# Fitting a minibinder to an archaeal UPF0033 protein

The target is a UPF0033 domain-containing protein from Saccharolobus caldissimus, possibly just one domain of it. The site is mostly helical, with an exposed loop, a hydrophobic patch and several charged side chains.

Target sequence: MIKRNFISINKEFINPYDANINGKNMSSLKIYKELDLTSSSCAGPIGELSSVVDELREDEAVKVILGDEATKKDITLWVKKRGLKLIQESQEGNKYILLIGK

Starting binder, 87 residues: PSFREEVAAAVRRLKELVSEEARRKGVSSDVFVRFIESSPGLFSPDIVRAAERGDAIQAMGLLAGKAAPSQHADLREAFRAIFLEDQ

Computed backbone of the complex, before any changes:
Amino acid sequence: MIKRNFISINKEFINPYDANINGKNMSSLKIYKELDLTSSSCAGPIGELSSVVDELREDEAVKVILGDEATKKDITLWVKKRGLKLIQESQEGNKYILLIGK
Amino acid sequence: PSFREEVAAAVRRLKELVSEEARRKGVSSDVFVRFIESSPGLFSPDIVRAAERGDAIQAMGLLAGKAAPSQHADLREAFRAIFLEDQ
Repeated sequence: MIKRNFISINKEFINPYDANINGKNMSSLKIYKELDLTSSSCAGPIGELSSVVDELREDEAVKVILGDEATKKDITLWVKKRGLKLIQESQEGNKYILLIGK
Repeated sequence: PSFREEVAAAVRRLKELVSEEARRKGVSSDVFVRFIESSPGLFSPDIVRAAERGDAIQAMGLLAGKAAPSQHADLREAFRAIFLEDQ
């Protein structure tokens, strides 16, 4: 399995197994905001993320940094329920990093 | 209306929203209702606006994020059961 790395706007890493990102490769995405939610607790990350995703355009994503696996799992469920796309997920040490788009 | 009046209305509205969603899911709303009733001082303007729009997930998420650590396990479980897991 090819693990996806976080996308820098200046990097051209492409996951060949990513079937659908709005018909665009990952190098064309613009990071609208980066949210460090490693200190956020309980359902707080979903609450904060809810306000940000309403501002997204189709070629934008929000980068979210989380401090625990339970919160990542909850956000993954919420992303699916909201009809959003989990463009990429990765892990750096004990941090979980998500790229969420429309 | 004063901010205190807006919070009181938001408390009532959020209780209604979470109770209705819990009823649809066949699960209890008691954990949320008790927390909302005991936490009017935690309502920020963002929480009030989300409740006014009927956005229970955003309002409840922001509110639960302000809870004391001792409440996190119960609130996380309730949030998941009411808002996230119903497939």

On the target, loop residues S41, C42 and A43 lead into a helix carrying G44, I46, G47, E48, S50 and S51. Nearby, loop residue D68 precedes a helix bearing A70, T71, K73, D74, L77, W78 and K81. The binder meets them mainly through its helices 4 and 5.

Every structure here, and every gain or loss of binding, is computed rather than measured. Each mutant is compared with the parent sequence, the best design up to that point. Replacements are always in the binder.

## Helix 5 and its surroundings

With R80→N/L84→R, predicted binding is far weaker. In the parent, R80 forms a salt bridge with target D74, while L84 nestles among target I46, D74, L77 and W78. The mutant has no reliable bound model. Removing an ion pair and pushing a charge into a greasy patch could each be responsible.

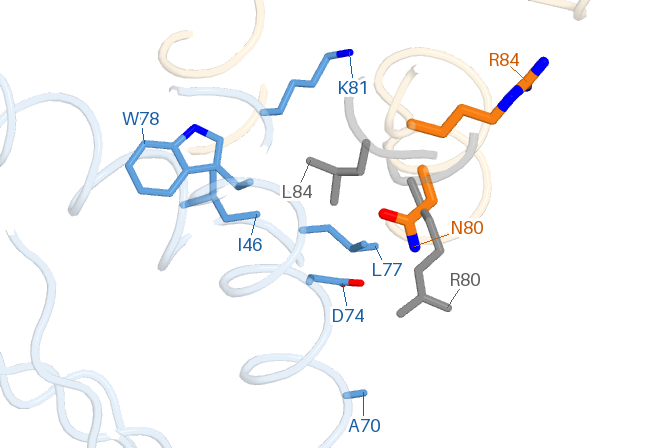
R80→N/L84→R laid onto the parent's pose near I46, D74, L77 and W78, with old side chains gray, new ones orange and target residues blue. Only one of the repeated predictions is pictured each time, with dashes for its possible hydrogen bonds; some don't hold up in repeat predictions, and the text doesn't count them.

The R76→H change seems to hurt badly in the model. Arginine here on helix 5 lies against target C42, hydrogen-bonds to T71 and pairs with D74. Histidine stays against C42 and hydrogen-bonds to its backbone and to D74, but loses T71 and the salt bridge. A short, mostly neutral ring probably cannot stand in for arginine's reach and charge.

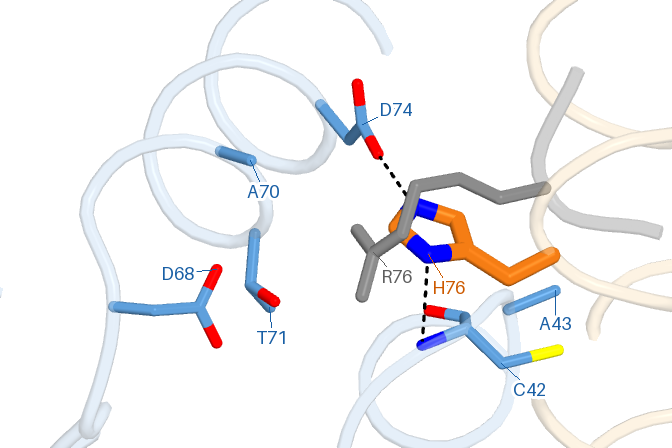
R76→H with target C42, T71 and D74.

For Q87→E, the predicted effect is essentially nil. Neither side chain at the binder's tail makes lasting contact with the target, and the parent stays.

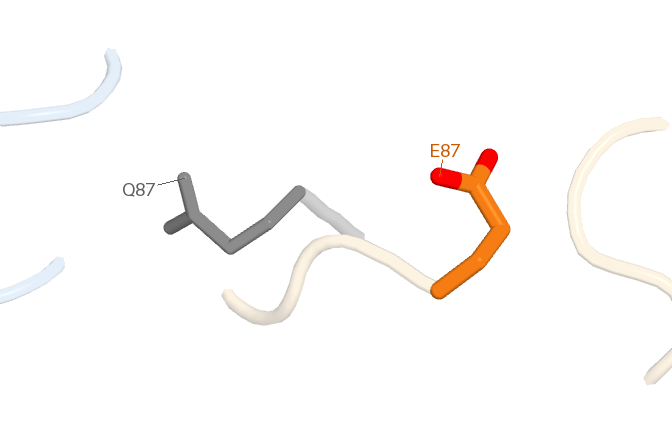
Q87→E, with the parent laid onto the mutant's pose and no target residue close enough to draw.

I57→Y/L75→P/F83→S appears to impair predicted binding severely, leaving no trustworthy pose. The original residues only graze the target: I57 on helix 4 at I46, S50 and W78, and L75 and F83 on helix 5 at C42 and K81 respectively. Proline may disrupt helix 5, though the other replacements could contribute.

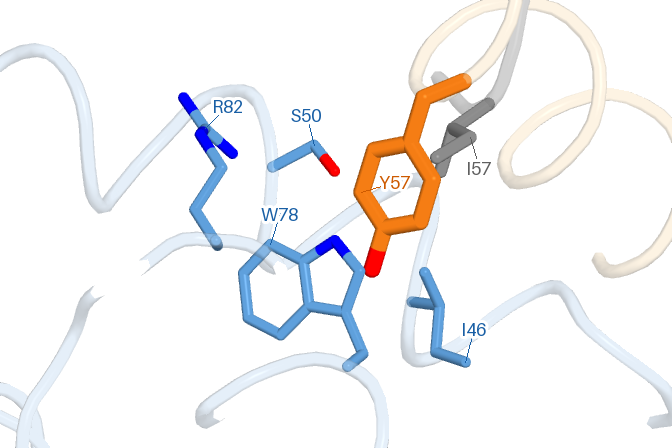
I57→Y laid onto the parent's pose beside target I46, S50, W78 and R82.

## Around the target's S41–A43 loop

Predicted binding with H72→E/F79→Y improves, and this becomes the parent sequence. On helix 5, H72 rested against target C42, whereas E72 hydrogen-bonds to S41. Y79 keeps the phenylalanine's aromatic contact with A43 and I46. Elsewhere, binder Q58 settles against target G47 and hydrogen-bonds to its backbone, and R76 reaches A70. The credit cannot be split between the replacements.

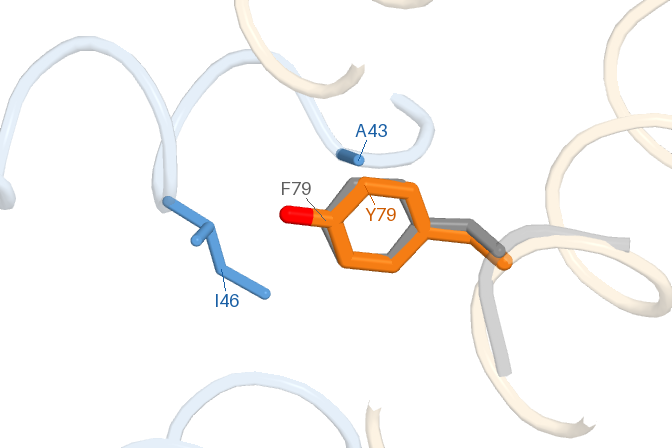
F79→Y against target A43 and I46.

L75→M/L84→A is predicted to bind far more loosely, with no dependable pose. L75 only brushes target C42, but L84 fills the patch around I46, L77 and W78. Alanine would leave much of that space empty, making it the likelier, though unproven, culprit.

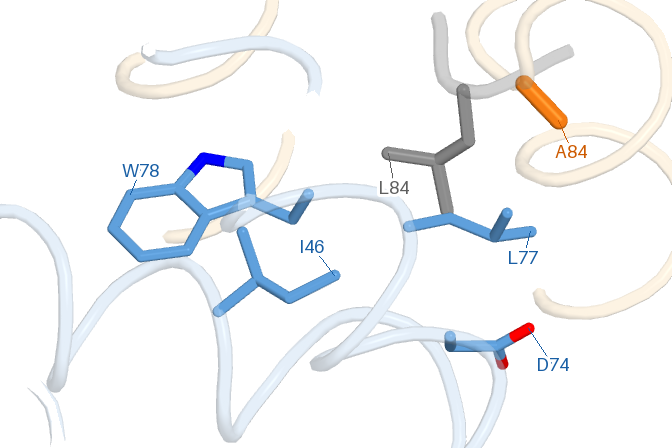
L84→A beside target I46, D74, L77 and W78.

The R76→E change looks very damaging in the prediction. In this parent, arginine pairs with both D68 and D74 on the target. Glutamate keeps C42 and finds a hydrogen bond to S41, but gives up those acids, which presumably repel it. Helix 4 also loses the hydrogen bonds from Q58 to target G47 and from G61 to target G44.

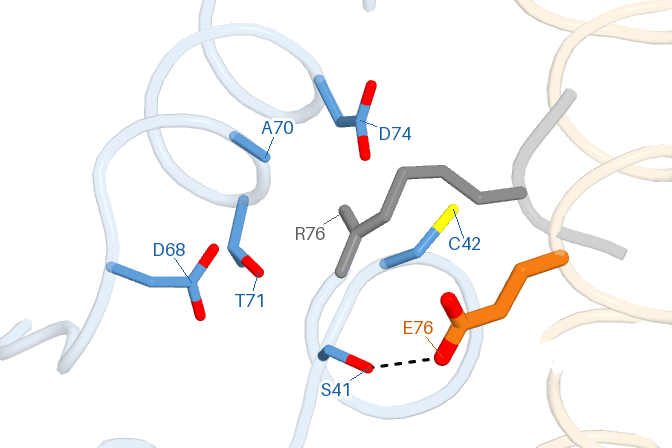
R76→E among target S41, C42, D68 and D74.

## Across the binder's face and behind it

For F32→L, the prediction is favorable, and the replacement is carried forward. This helix 2 position has no persistent target contact with either side chain, so the contacts do not explain the gain.

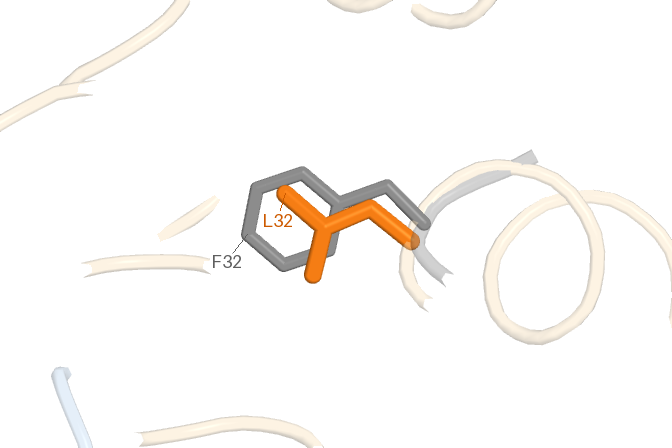
F32→L, with no target residue near enough to show.

L75→K/R76→K appears to weaken modelled binding drastically. Neither lysine holds on to the target, so the parent's links from these positions to C42, D68, A70, T71 and D74 vanish. The binder shifts, and its Q58 leaves target G47 for S50 and D54. Positive charge alone may not suffice at 76, although K75 clouds that reading.

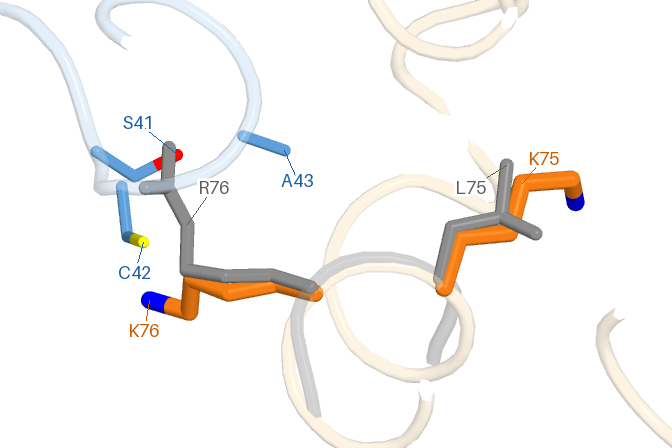
L75→K/R76→K near target S41, C42 and A43, with the parent laid onto the mutant's pose.

Predicted binding with F43→P holds. This binder loop position stays clear of the target before and after, and the parent is kept.

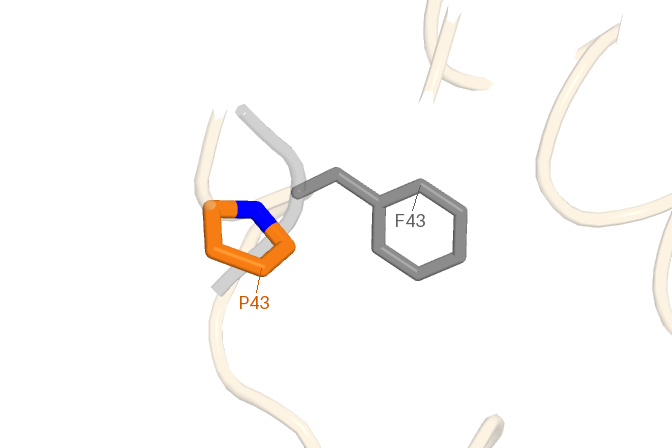
F43→P, with no target residue within drawing range.

## Helix 4 and the adjoining contacts

Q58→R/E72→M gives a binder expected to hold the target much more loosely. R58 retains glutamine's contacts with target G47 but loses S50 and the hydrogen bond to S51. M72 lies against S41 and C42 without glutamate's hydrogen bond. Either lost polar contact might matter.

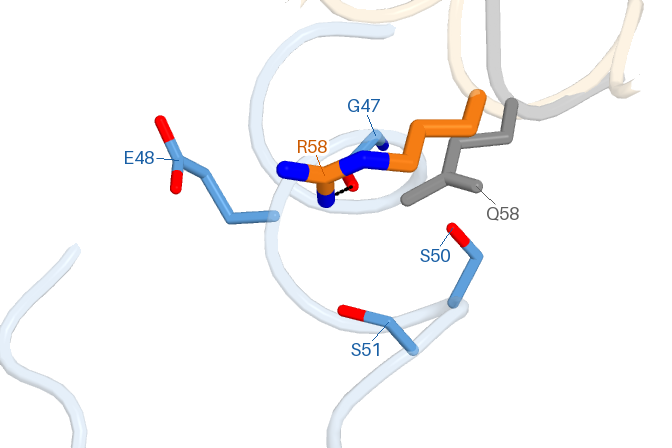
Q58→R alongside target G47, E48, S50 and S51.

The I57→V/A67→V/E77→K change seems to help predicted binding, and all three replacements join the parent sequence. V57 still skims target I46 and W78, loop residue V67 now brushes S41 and C42, and helix 5 position 77 remains out of contact.

The clearer differences lie nearby. Binder A64 and E72 close in on target C42, with E72 trading its S41 hydrogen bond for one to the C42 backbone. R76 loses its salt bridge to D68 but keeps D74. A snugger fit around C42 may explain the gain, though no single replacement can claim it.

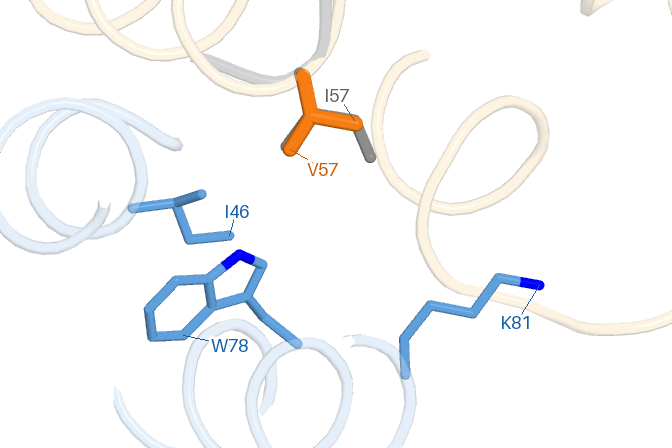
I57→V near target I46, W78 and K81.

## Along the target's D74–K81 stretch

For R76→T/L84→V, the prediction is strongly unfavorable. T76 touches only target C42, losing A70 and the D74 salt bridge. V84 keeps D74 and L77 and makes a backbone hydrogen bond with K81, but misses I46 and W78. Binder Q58 also lets go of target G47. Both new side chains are probably too short, and their branched shapes suit a helix less well.

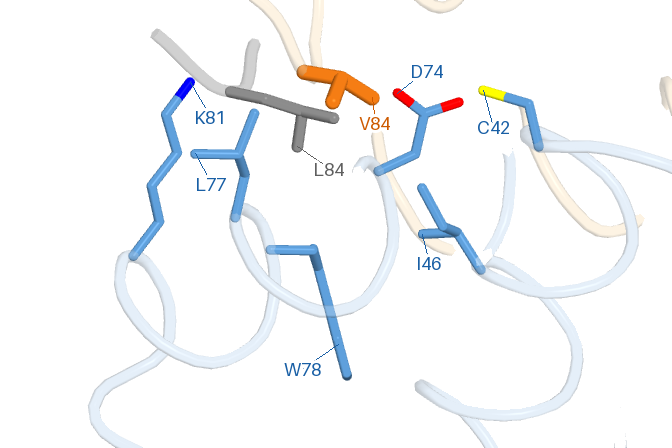
L84→V with target I46, D74, L77, W78 and K81.

V57→K/R80→N appears to undermine predicted binding severely, and no credible pose emerges. The parent's R80 pairs with target D74, lies along K73 despite their like charges, and hydrogen-bonds to the A70 backbone. Asparagine lacks that length and charge, while K57 brings a charge close to hydrophobic I46 and W78. Either could be costly.

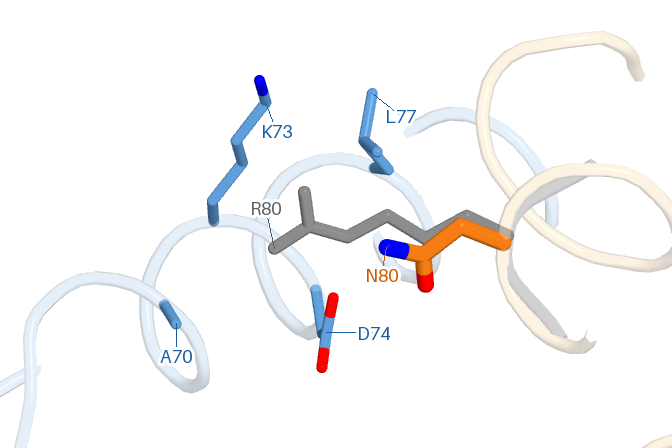
R80→N laid onto the parent's pose near target A70, K73, D74 and L77.

Computed binding with K25→Y/D86→Q stays about level, so the parent remains. Tyrosine on helix 1 removes a like-charge encounter with target K81, while glutamine in the tail exchanges a salt bridge to K81 for a backbone hydrogen bond. The effects may cancel, or both may be small.

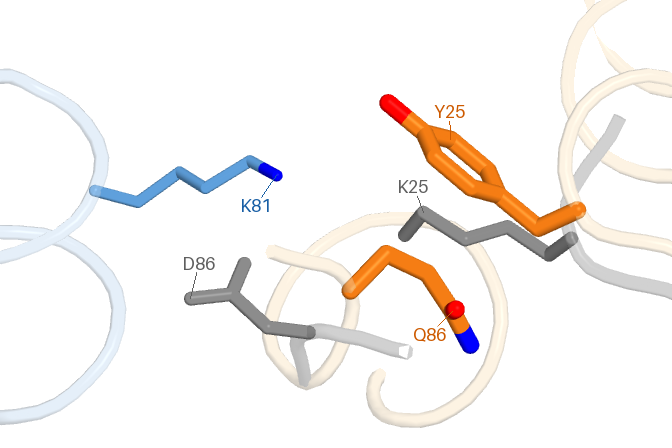
K25→Y/D86→Q around target K81.

## Helix 5 beside C42 and A43

E6→R/E72→R/Y79→F is modelled to bind far more weakly. Position 6 on helix 1 makes no steady contact, and F79 covers target A43 and I46 as tyrosine did. R72 hydrogen-bonds to S41 but abandons C42, and binder Q58 loses its hold on target G47 and S51. Those losses plausibly matter, but cannot be pinned on one replacement.

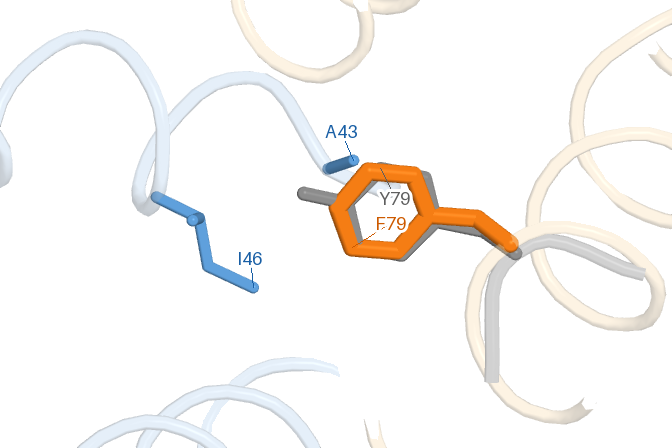
Y79→F next to target A43 and I46.

The L75→W/R76→M change seems to hurt predicted binding, though not drastically. W75 contacts target A43 where leucine met C42. M76 lies against C42, I46 and D74 but cannot form a salt bridge. The binder shifts, again moving Q58 from target G47 toward S50 and D54. Added hydrophobic bulk apparently fails to make up for the lost pairing.

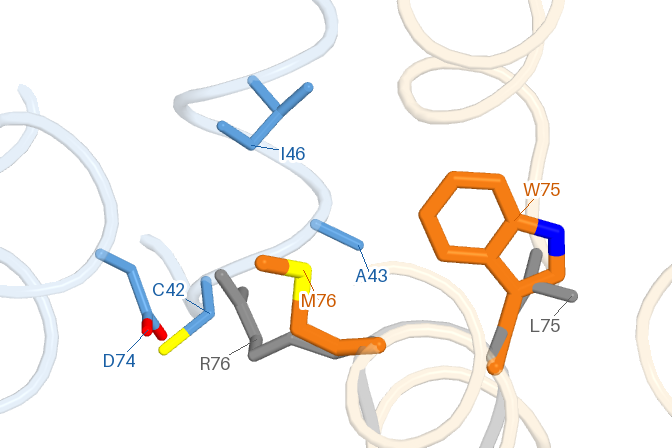
L75→W/R76→M near target C42, A43, I46 and D74, with the parent laid onto the mutant's pose.

## The assembled interface

The best design carries F32→L/I57→V/A67→V/H72→E/E77→K/F79→Y. It is predicted to bind far better than the starting binder, with a confidently modelled interface.

Final sequence: PSFREEVAAAVRRLKELVSEEARRKGVSSDVLVRFIESSPGLFSPDIVRAAERGDAVQAMGLLAGKVAPSQEADLRKAYRAIFLEDQ

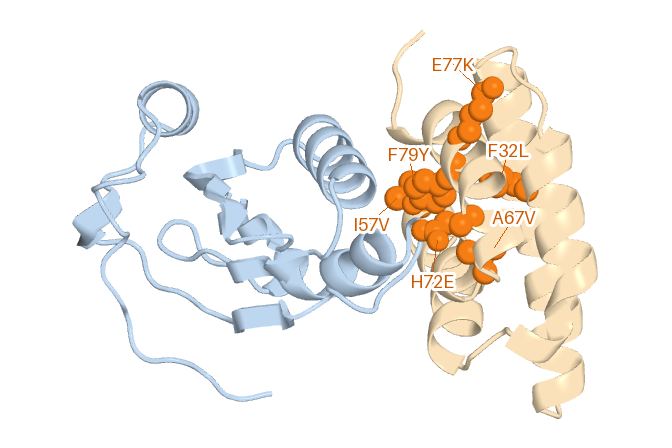
The final complex, with the target pale blue, the binder pale orange and side chains that differ from the start as orange spheres.

## What this target wants

The predictions most clearly favor arginine at binder position 76, lying against target C42 and paired with D74. Histidine and glutamate each fare much worse on their own, and no mutant carrying lysine, threonine or methionine there matches its parent. The models also favor a second arginine at 80 for D74, and leucine at 84 to fill the I46, L77 and W78 patch, though those lessons come from combined replacements.

Around target C42, the favored arrangement has a small A64, a glutamate at 72 bonding to the backbone, and leucine at 75. An aromatic ring at 79 covers A43 and I46. On helix 4, G61 meets target G44 backbone to backbone, L62 rests on G47 and E48, and Q58 hydrogen-bonds to G47 and S51.

The predictions argue against acid at 76, shorter side chains at 76, 80 or 84, charge in the hydrophobic patch and proline within helix 5. The binder's tail and its loop position 43 look tolerant, and position 32 shows that a residue away from the interface can still improve predicted binding.